# Redesigning a minibinder for a Nostoc NYN domain protein

The target is an NYN domain-containing protein from the cyanobacterium Nostoc, and the binder is a minibinder of 66 residues.

Target sequence: MFFIDGENIVSRYQAMLKKGSIPKQPDCFFHEQDIYLWRPLNGIPDEPQYQNEFIRAYYYTSVTGDDVKFNAVFNSLKKIVTLAAKSQTLYPVLLKKDRKEIKAKGVDIQMTVDILSHVFQNNVDTVCLFSGDGDYVPVVREVISRGKKIFIGAFSDGFNSYLKQLADEIIDLDLIYFEQL

Starting binder: QLSLEDFERLFALFGFDEFAKFIKEYFLKKADDDDDGDGEDLLEIIVKLFRIVFRFYAERRRRRRQ

Here is the predicted structure of the unmutated complex.
């Protein structure tokens, strides 16, 4: 089961660009003010070893604005399709923000509660977390302590070293999205 | 401001899904009001609350089987 911190992934992608990394798929990421969209044509792994884990993918982001903007972002996320014909539609989890300066902590809280709810109800065998943010270390430790596998997908920029050490497997987004010269 | 004991009392009144929803709403509001950027401590507190919730459900299942 995949839990995607859209704000973290988009922000780290843009930090990679700012450091001079050359993108393979420049049209897959969109960040404008308070909109954080990852539109993967090939971004979520579709290899056979991930197919069962990918059946459910929750994409978390926040949106500042009225209900029209909220619904437009929601509908855009619902239309995202992976390359694999049996790949599922992403389930958007949108947090409405009153103001632009509201932090991404709302996403972190929402993801943490959802991850722990599935783990504690024994609804999941493998948690796939898309974030490099070290704030998730306590959550990842709990997933492990409950006998679940933890896969972590992130860009190298800002990828917390303790998260790397805790992961059973790392999905290296640099290899997918950036030239490896 | 709710203590861990207060959450235990609320959990005794709620099912797991209701408690999870309450935790989301409570900490989302707290994050909006709090600007210190201490996200690791917030998530660790949430983890601790879920450990308490799980112990409580395990206790309920044991009592119902008797």
């Amino acid at each position: 089961m995949f839990f995607i911190d859209g704000e973290n992934i988009v922000s780290r992608y843009q930090a990679m660009l700012k450091k001079g990394s050359i993108p393979k798929q420049p049209d897959c990421f969109f960040h404008e003010q308070d909109i954080y969209l990852w539109r993967p044509l090939n971004g979520i792994p579709d290899e056979p070893q991930y197919q069962n884990e990918f059946i459910r993918a929750y994409y978390y982001t926040s949106v500042t604005g009225d209900d029209v903007k909220f619904n437009a972002v929601f509908n855009s996320l619902k239309k995202i399709v992976t390359l694999a014909a049996k790949s599922q539609t992403l389930y958007p989890v949108l947090l409405k923000k009153d103001r632009k300066e509201i932090k991404a902590k709302g996403v972190d809280i929402q993801m943490t509660v959802d991850i722990l709810s599935h783990v504690f109800q024994n609804n999941v065998d493998t948690v796939c977390l898309f974030s490099g943010d070290g704030d998730y270390v306590p959550v990842v430790r709990e997933v492990i302590s409950r006998g679940k596998k933890i896969f972590i997908g992130a860009f190298s920029d800002g990828f917390n070293s303790y998260l790397k050490q805790l992961a059973d497997e790392i999905i290296d987004l640099d290899l997918i999205y950036f030239e490896q010269l | 401001q709710l203590s861990l004991e207060d959450f235990e009392r609320l959990f005794a009144l709620f099912g797991f899904d209701e408690f999870a929803k309450f935790i989301k709403e409570y900490f989302l509001k707290k994050a909006d009001d709090d600007d210190d950027g201490d996200g690791e401590d917030l998530l660790e507190i949430i983890v601790k609350l879920f450990r308490i919730v799980f112990r409580f459900y395990a206790e309920r299942r044991r009592r119902r089987r008797q």

Every structure and every binding outcome described here was computed by a model, and none was measured.

1. Basically, F50V pushes predicted binding downward, by a plain margin against the starting design, which is the first reference. Phe50 sits on the binder's helix 3, where it packs against the target's Val113, Leu116 and Phe120. With valine there, the model no longer settles on a trustworthy placement of the binder, so the new contacts can't be read. A likely reason is size: valine is also greasy, but it is much smaller than phenylalanine and has no aromatic ring to offer Phe120. The reference stays as it was.

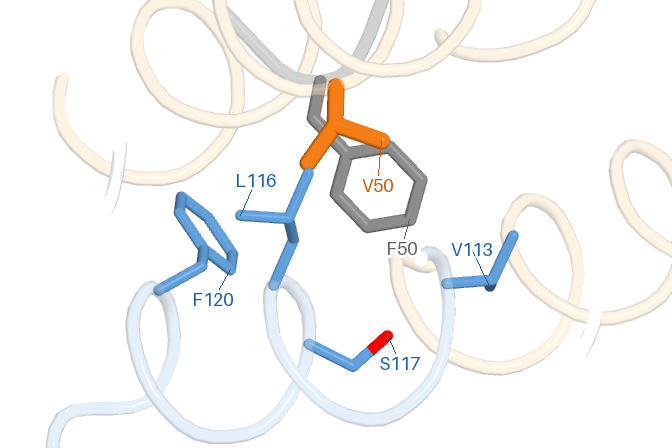
The F50V swap, with the old side chain in gray, the new one in orange and the target's Val113, Leu116, Ser117 and Phe120 in blue. Each close-up shows one of several predicted models, with close polar atoms joined by dashes; the text follows the consensus of the predictions, so the two can differ.

2. Entry for the K24V/F54Y mutant, predicted verdict: improved binder, by a plain margin. Lys24, on helix 2, packs on the target's Gln110 and Val113 and forms a salt bridge with Asp114. Val24 keeps the packing and gives up the salt bridge. On helix 3, Tyr54 touches the same target residues as Phe54 did, Phe120 and Arg146. Elsewhere, the binder's Ile23 now reaches Val113 and its Ala31 reaches Lys105, while its Asp38 comes near the target's Asp135, a pairing of like charges. Valine may simply suit Val113 better than a charged lysine does, but the two swaps came together and neither can take the credit alone. This mutant becomes the reference.

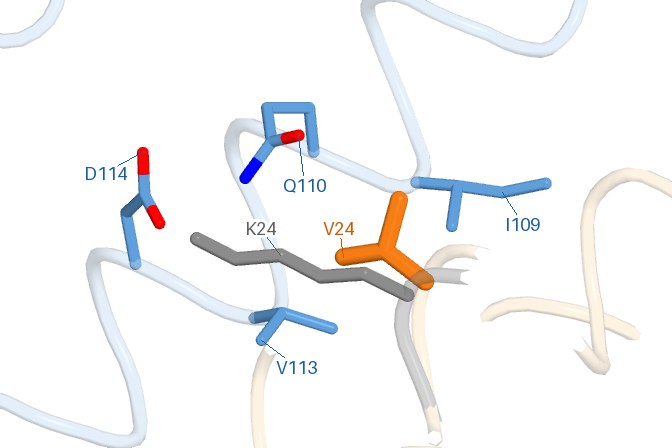
The K24V swap beside the target's Ile109, Gln110, Val113 and Asp114.

3. Owing to A31R, the modelled complex strengthens, again plainly. Position 31 is on helix 2, where Ala31 offers only a small contact with the target's Lys105. Arg31 does much more: its side chain hydrogen-bonds to the backbone of Lys105, forms a salt bridge with Asp108 and packs on Ile109. The binder's Glu40 loses a backbone hydrogen bond to Asp135, and Asp38 no longer crowds that same acid. The probable gain is one of charge, a positive side chain meeting the target's negative Asp108. A31R is carried forward.

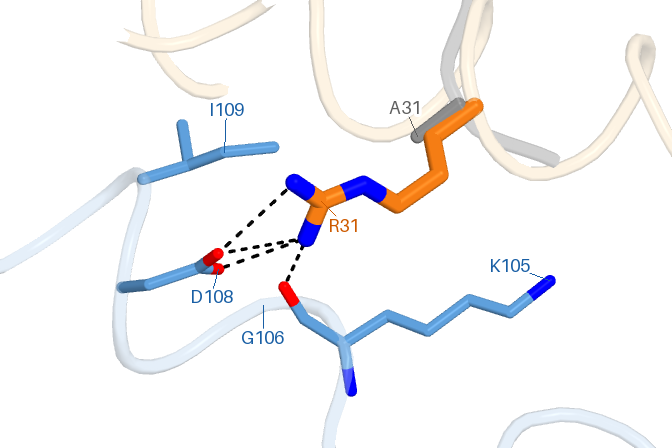
The A31R swap, with the target's Lys105, Gly106, Asp108 and Ile109.

4. If A20Y/I23R is introduced into the binder, binding to the target is predicted to weaken, and by a lot. Both positions are on helix 2. Ala20 only grazes the target's Val113 and Ser117, while Ile23 packs on Val113. The model finds no dependable pose for the mutant, so there are no new contacts to describe. One inference is that a charged arginine is a poor match for Val113, and the much bulkier tyrosine may add to the harm, though the pair can't be separated. The reference is unchanged.

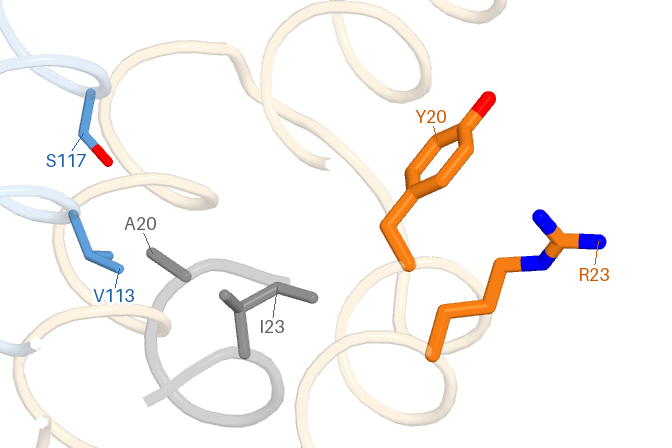
The A20Y/I23R mutant laid onto the earlier design's pose, near the target's Val113 and Ser117.

5. Due to R31Q/I46R, the interaction is badly undermined, according to the prediction. Arg31 is the helix 2 residue that bridges to the target's Asp108 and bonds to the backbone of Lys105. Ile46, on helix 3, packs on Ile109 and Thr112. Once again the mutant has no reliable pose. Glutamine has no charge to pair with Asp108, and arginine puts a charge where a greasy side chain had met Ile109. Either change could do harm, and this mutant doesn't say which matters more. It is set aside.

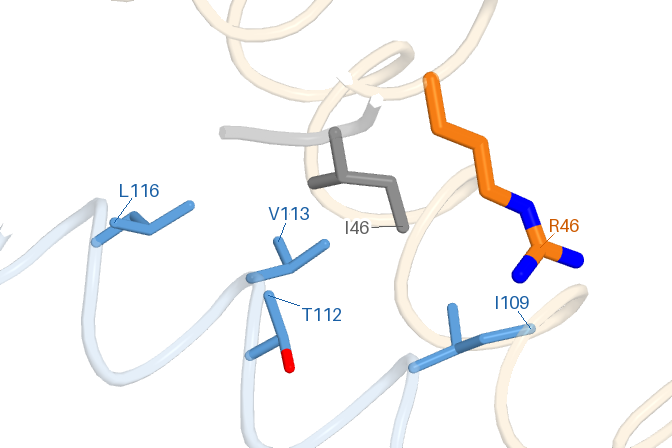
The I46R swap laid onto the earlier design's pose, near the target's Ile109, Thr112, Val113 and Leu116.

6. Basically, F16E pushes predicted binding upward, by a plain margin. Phe16 is on helix 2 and packs on the target's Phe120 and Gln121. Glu16 keeps Gln121 but lets go of Phe120, and the binder's Ile23 also loses its contact with Val113. On contacts alone the mutant looks poorer, so they don't explain the gain. One modest inference is that a polar side chain is at least as comfortable as an aromatic one beside the polar Gln121. F16E joins the reference.

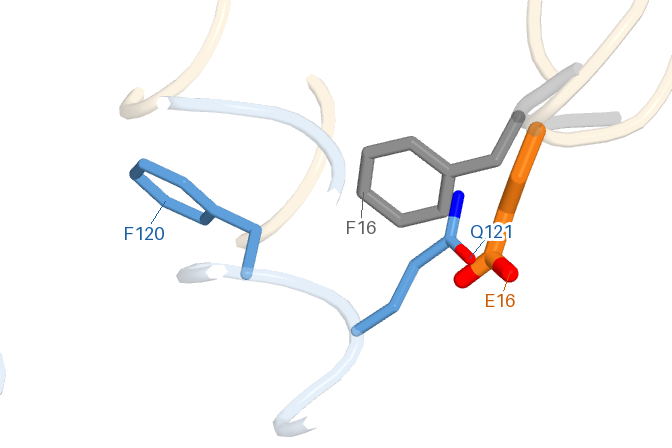
The F16E swap, with the target's Phe120 and Gln121.

7. Entry for the F27V mutant, predicted verdict: heavily impaired binder. Phe27 sits on helix 2 and packs on the target's Ile109, and Val27 still touches it. The neighbors shift in both directions: the binder's Val24 gains Ile109, Ile46 gains Val113 and Phe50 gains Ser117, while Leu28 loses Gly106 and Val47 loses Leu116. The list of contacts is therefore no shorter, yet the predicted loss is large. Presumably the smaller valine covers less of Ile109 than the phenylalanine ring does. Phe27 stays.

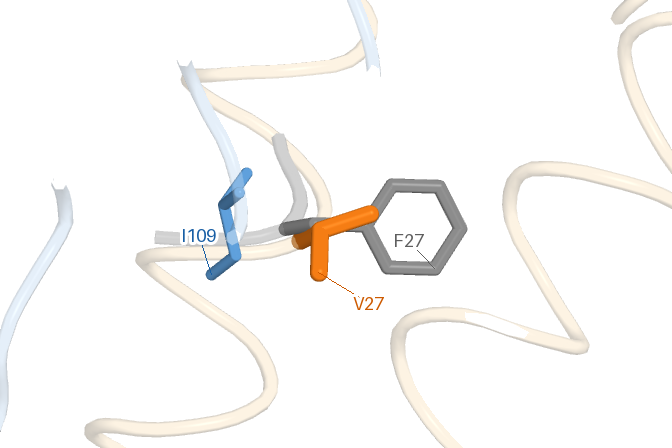
The F27V swap against the target's Ile109.

8. Owing to A20T/F50S, the modelled complex weakens greatly. On helix 2, Thr20 packs on the target's Val113, a firmer touch than Ala20 had. On helix 3, Ser50 holds on to Phe120 but loses Val113 and Leu116. The binder's Val24 picks up Ile109, Tyr54 picks up Arg146 and Tyr57 picks up Gln121, none of which makes up for the loss. Serine is small and polar, a poor substitute for phenylalanine among greasy target residues, though A20T may share the blame. The reference stands.

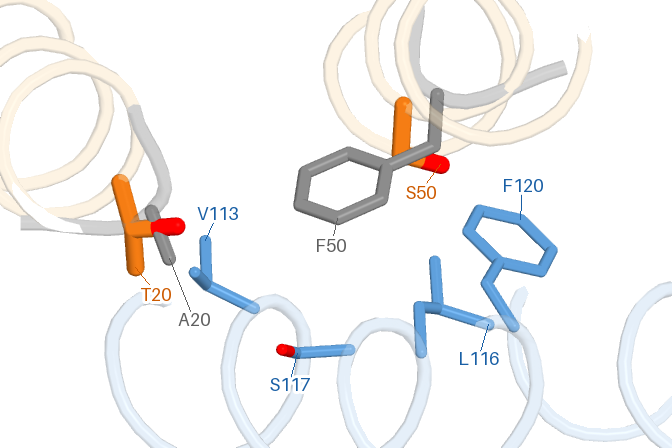
The A20T/F50S mutant, with the target's Val113, Leu116, Ser117 and Phe120.

9. If F50T is introduced into the binder, binding to the target is predicted to weaken by a large margin. Here position 50 changes alone. Phe50 packs on the target's Val113, Leu116 and Phe120, and Thr50 keeps only Leu116. Threonine is both smaller and more polar than phenylalanine, so it probably fills the greasy patch poorly. Phe50 remains in the reference.

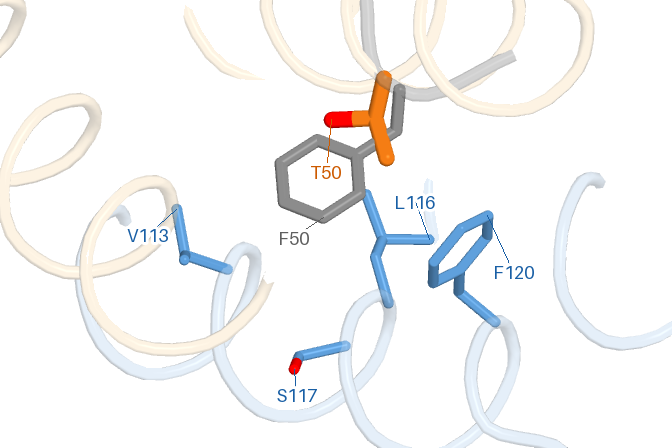
The F50T swap, with the target's Val113, Leu116, Ser117 and Phe120.

10. Due to R31Y/D32H, the interaction is severely undermined in the model. These neighbors lie on helix 2. Arg31 makes the salt bridge with the target's Asp108, the hydrogen bond to the backbone of Lys105 and the packing on Ile109, while Asp32 packs on Ile102. The mutant has no pose firm enough to read. Tyrosine can pack, but it carries no positive charge to answer Asp108, which is the likeliest loss. What D32H contributes can't be told from this pair. Neither swap is kept.

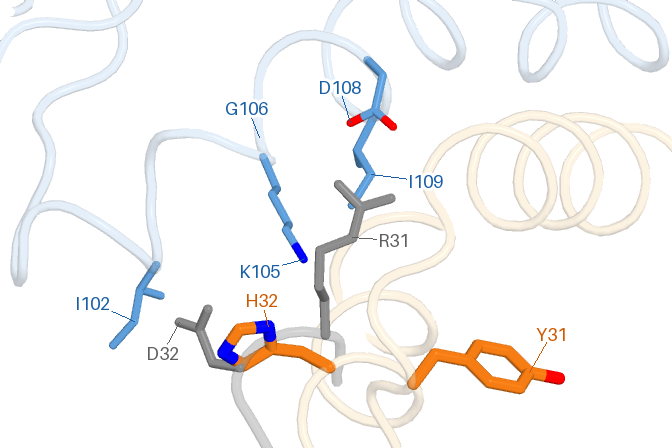
The R31Y/D32H mutant laid onto the earlier design's pose, near the target's Ile102, Lys105, Gly106, Asp108 and Ile109.

11. Basically, A20L/D32K pushes predicted binding downward, by a plain margin. Leu20 packs on the target's Val113, where Ala20 had only grazed it. Lys32 trades contact with Ile102 for a salt bridge with Asp98. The binder's Glu16 gains a hydrogen bond to Gln121, Val47 loses Leu116, and Glu40 now packs on Asp135, acid against acid. That last pairing is unfavorable and may offset some of the gains, but the contacts don't settle why the mutant falls short. The reference is unchanged.

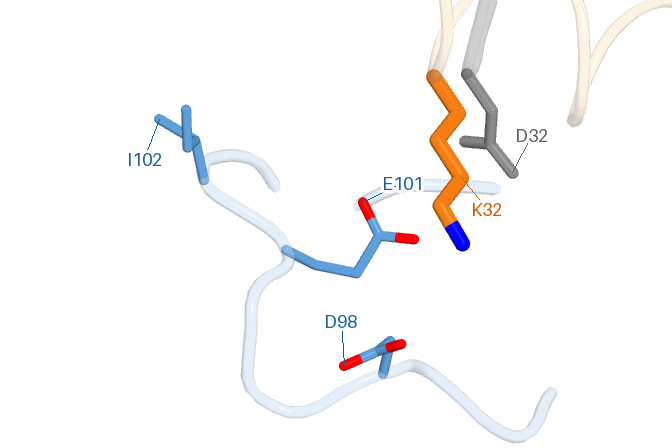
The D32K swap, with the target's Asp98, Glu101 and Ile102.

12. Entry for the L43R/R51K mutant, predicted verdict: strongly impaired binder. Leu43 is on helix 3 and packs on the target's Asp108, Ile109, Thr112, Asp135 and Tyr136. Arg43 gains salt bridges with Asp108, Asp133 and Asp135 and a hydrogen bond to the backbone of Asp135, but it loses Ile109. Lys51 keeps the salt bridge that Arg51 makes with Glu142 and adds packing on Phe120. Elsewhere, the binder's Ile23 gains Val113 and Phe50 loses it. New charge pairs evidently don't rescue the mutant; perhaps the greasy contact with Ile109 is worth more, though R51K is also in play. Both swaps are dropped.

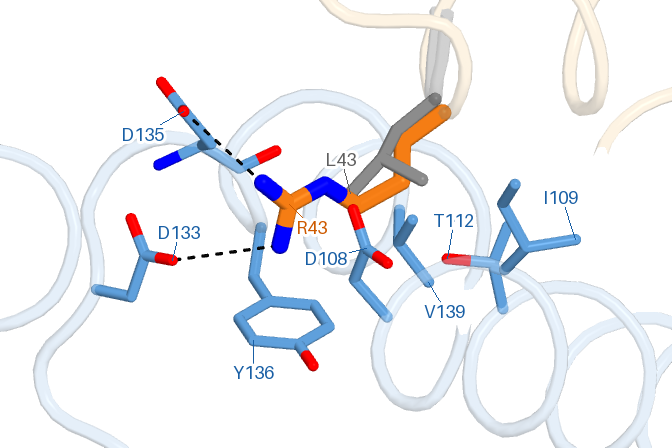
The L43R swap, with the target's Asp108, Ile109, Thr112, Asp133, Asp135, Tyr136 and Val139.

13. Owing to D35P/E44K, the modelled complex strengthens plainly. Asp35 lies in the loop between helices 2 and 3 and has no steady contact with the target; Pro35 comes only within grazing distance of Lys103. On helix 3, Lys44 packs on Pro138 just as Glu44 did. The backbone of the binder's Glu40 regains its hydrogen bond to Asp135, although Glu40 and Asp38 now both sit near that acid. Each swap removes a negative charge from the binder, which may help beside a target stretch containing Asp133 and Asp135, but the contacts don't prove it or separate the two. This mutant is the new reference.

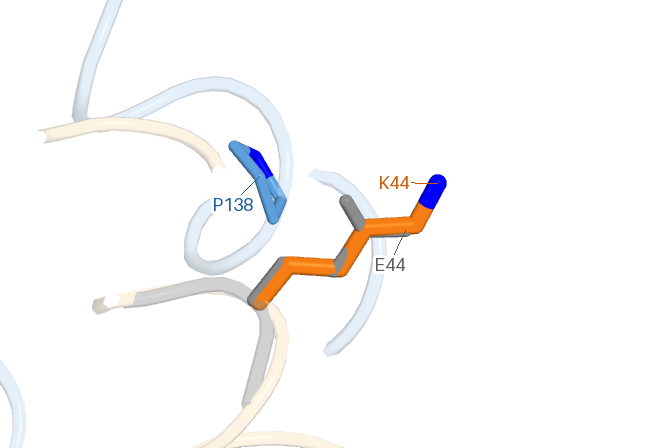
The E44K swap, with the target's Pro138.

14. If L43Q is introduced into the binder, binding to the target is predicted to weaken by a large margin. Gln43 gains a hydrogen bond to the target's Thr112 and still packs on Thr112, Asp135, Tyr136 and Val139, but loses Asp108 and Ile109. The binder's Ile46 also lets go of Ile109, and Phe50 lets go of Val113. Glutamine is polar, so it is probably a weak partner for the greasy part of this surface, and one hydrogen bond doesn't compensate. Leu43 stays.

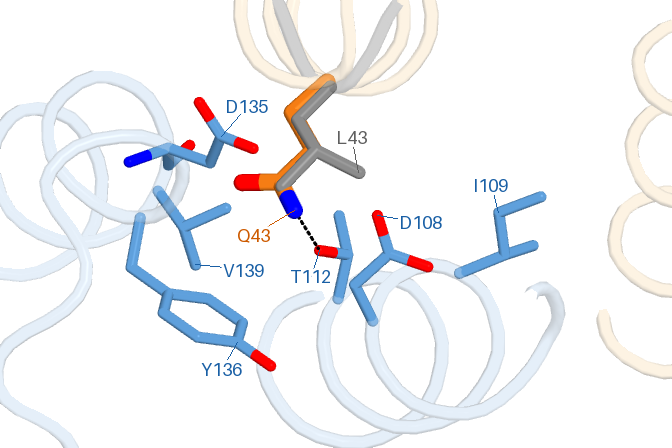
The L43Q swap, with the target's Asp108, Ile109, Thr112, Asp135, Tyr136 and Val139.

15. Due to A20N/I46A, the interaction is greatly undermined, as predicted by the model. Asn20 packs on the target's Val113 and hydrogen-bonds to Ser117, more than Ala20 manages. Ala46, however, only skims Thr112 and Leu116, where Ile46 had packed on Ile109 and Thr112. The binder's Val24 gains Ile109, and Glu40 moves away from Asp135. The loss of greasy bulk at position 46 is the more obvious cost, but A20N can't be cleared. The reference is unchanged.

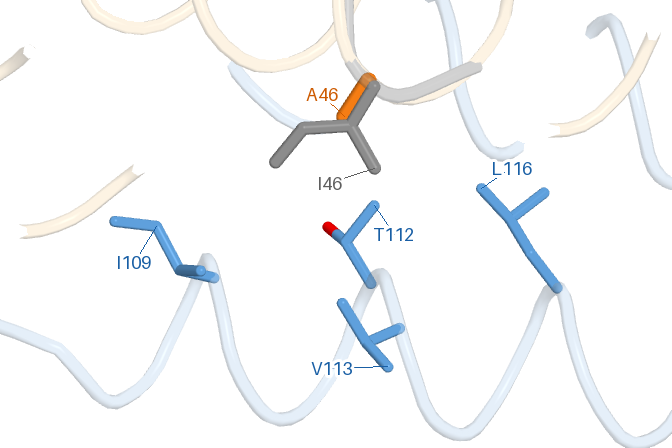
The I46A swap, with the target's Ile109, Thr112, Val113 and Leu116.

16. Basically, A20K pushes predicted binding downward, by a plain margin. This time position 20 changes alone. Lys20 packs properly on the target's Val113 and Ser117, the binder's Glu16 gains a hydrogen bond to Gln121, and Val24 gains Ile109. Every listed change is a gain, so the contacts don't explain the result. It may be that a long, charged side chain is poorly suited to a spot beside Val113. Ala20 stays.

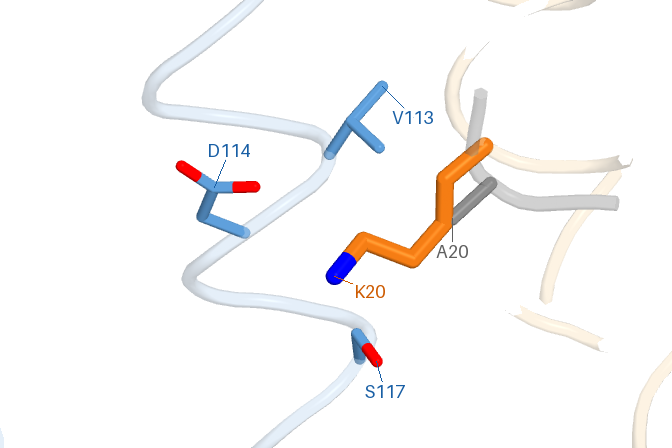
The A20K swap, with the target's Val113, Asp114 and Ser117.

17. Entry for the D17P mutant, predicted verdict: severely impaired binder. Asp17 is on helix 2 and only brushes the target's Gln121, so little direct contact is at stake. Even so, the model has no trustworthy pose for the mutant. The reason is probably the helix itself: proline lacks the backbone hydrogen that helices use for bonding, and it tends to disrupt them. The swap is not kept.

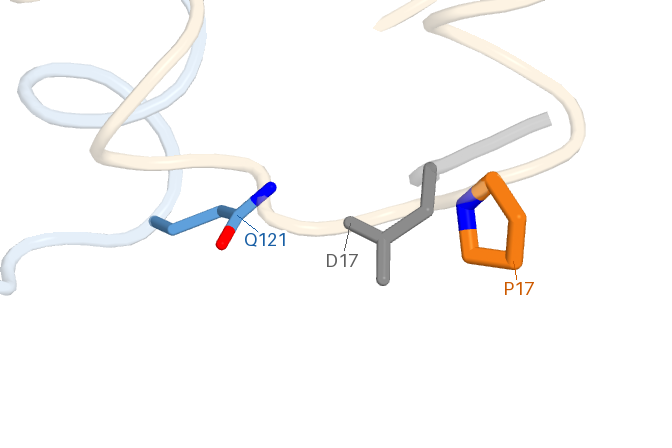
The D17P swap laid onto the earlier design's pose, near the target's Gln121.

The overall best is therefore the mutant from the thirteenth trial, which carries F16E/K24V/A31R/D35P/E44K/F54Y and is predicted to bind far better than the starting design.

Final binder: QLSLEDFERLFALFGEDEFAKFIVEYFLKKRDDDPDGDGEDLLKIIVKLFRIVYRFYAERRRRRRQ

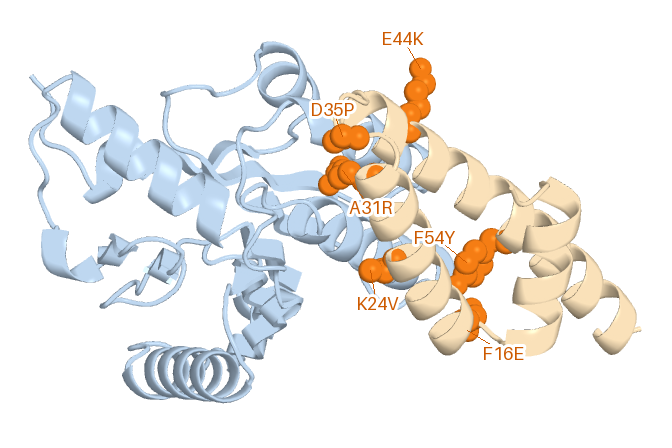
The whole final complex, with the target in pale blue, the binder in pale orange and the side chains that differ from the start as orange spheres.

What does this target want from a binder? The predictions favor a greasy core shared by two helices. Position 50 needs a large aromatic: phenylalanine meets Val113, Leu116 and Phe120, and valine and threonine each fall short when tried alone. Position 27 also favors phenylalanine over valine against Ile109. Position 43 favors leucine; glutamine alone fails there, and arginine fails in a pair despite its new salt bridges. Position 46 seems to want isoleucine against Ile109 and Thr112, though both of its replacements were tested alongside other swaps.

Around that core, charge helps where it finds a partner. Arginine at position 31, facing Asp108 and the backbone of Lys105, is the clearest case, since it gains on its own. Arg51 keeps a salt bridge with Glu142 in the final model, but its own worth was never isolated. Glutamate at position 16 is favored beside Gln121. Valine at 24, tyrosine at 54, proline at 35 and lysine at 44 came in pairs, so their separate merits remain open.

The predictions advise against shrinking Phe50 or Phe27, putting polar or charged groups at position 43, and placing proline at position 17 in helix 2. They also favor leaving Ala20 alone: lysine there is worse by itself, and every other replacement tried came in a losing pair. Finally, extra contacts are not a goal in themselves, because several mutants gained them and were still predicted to bind less well.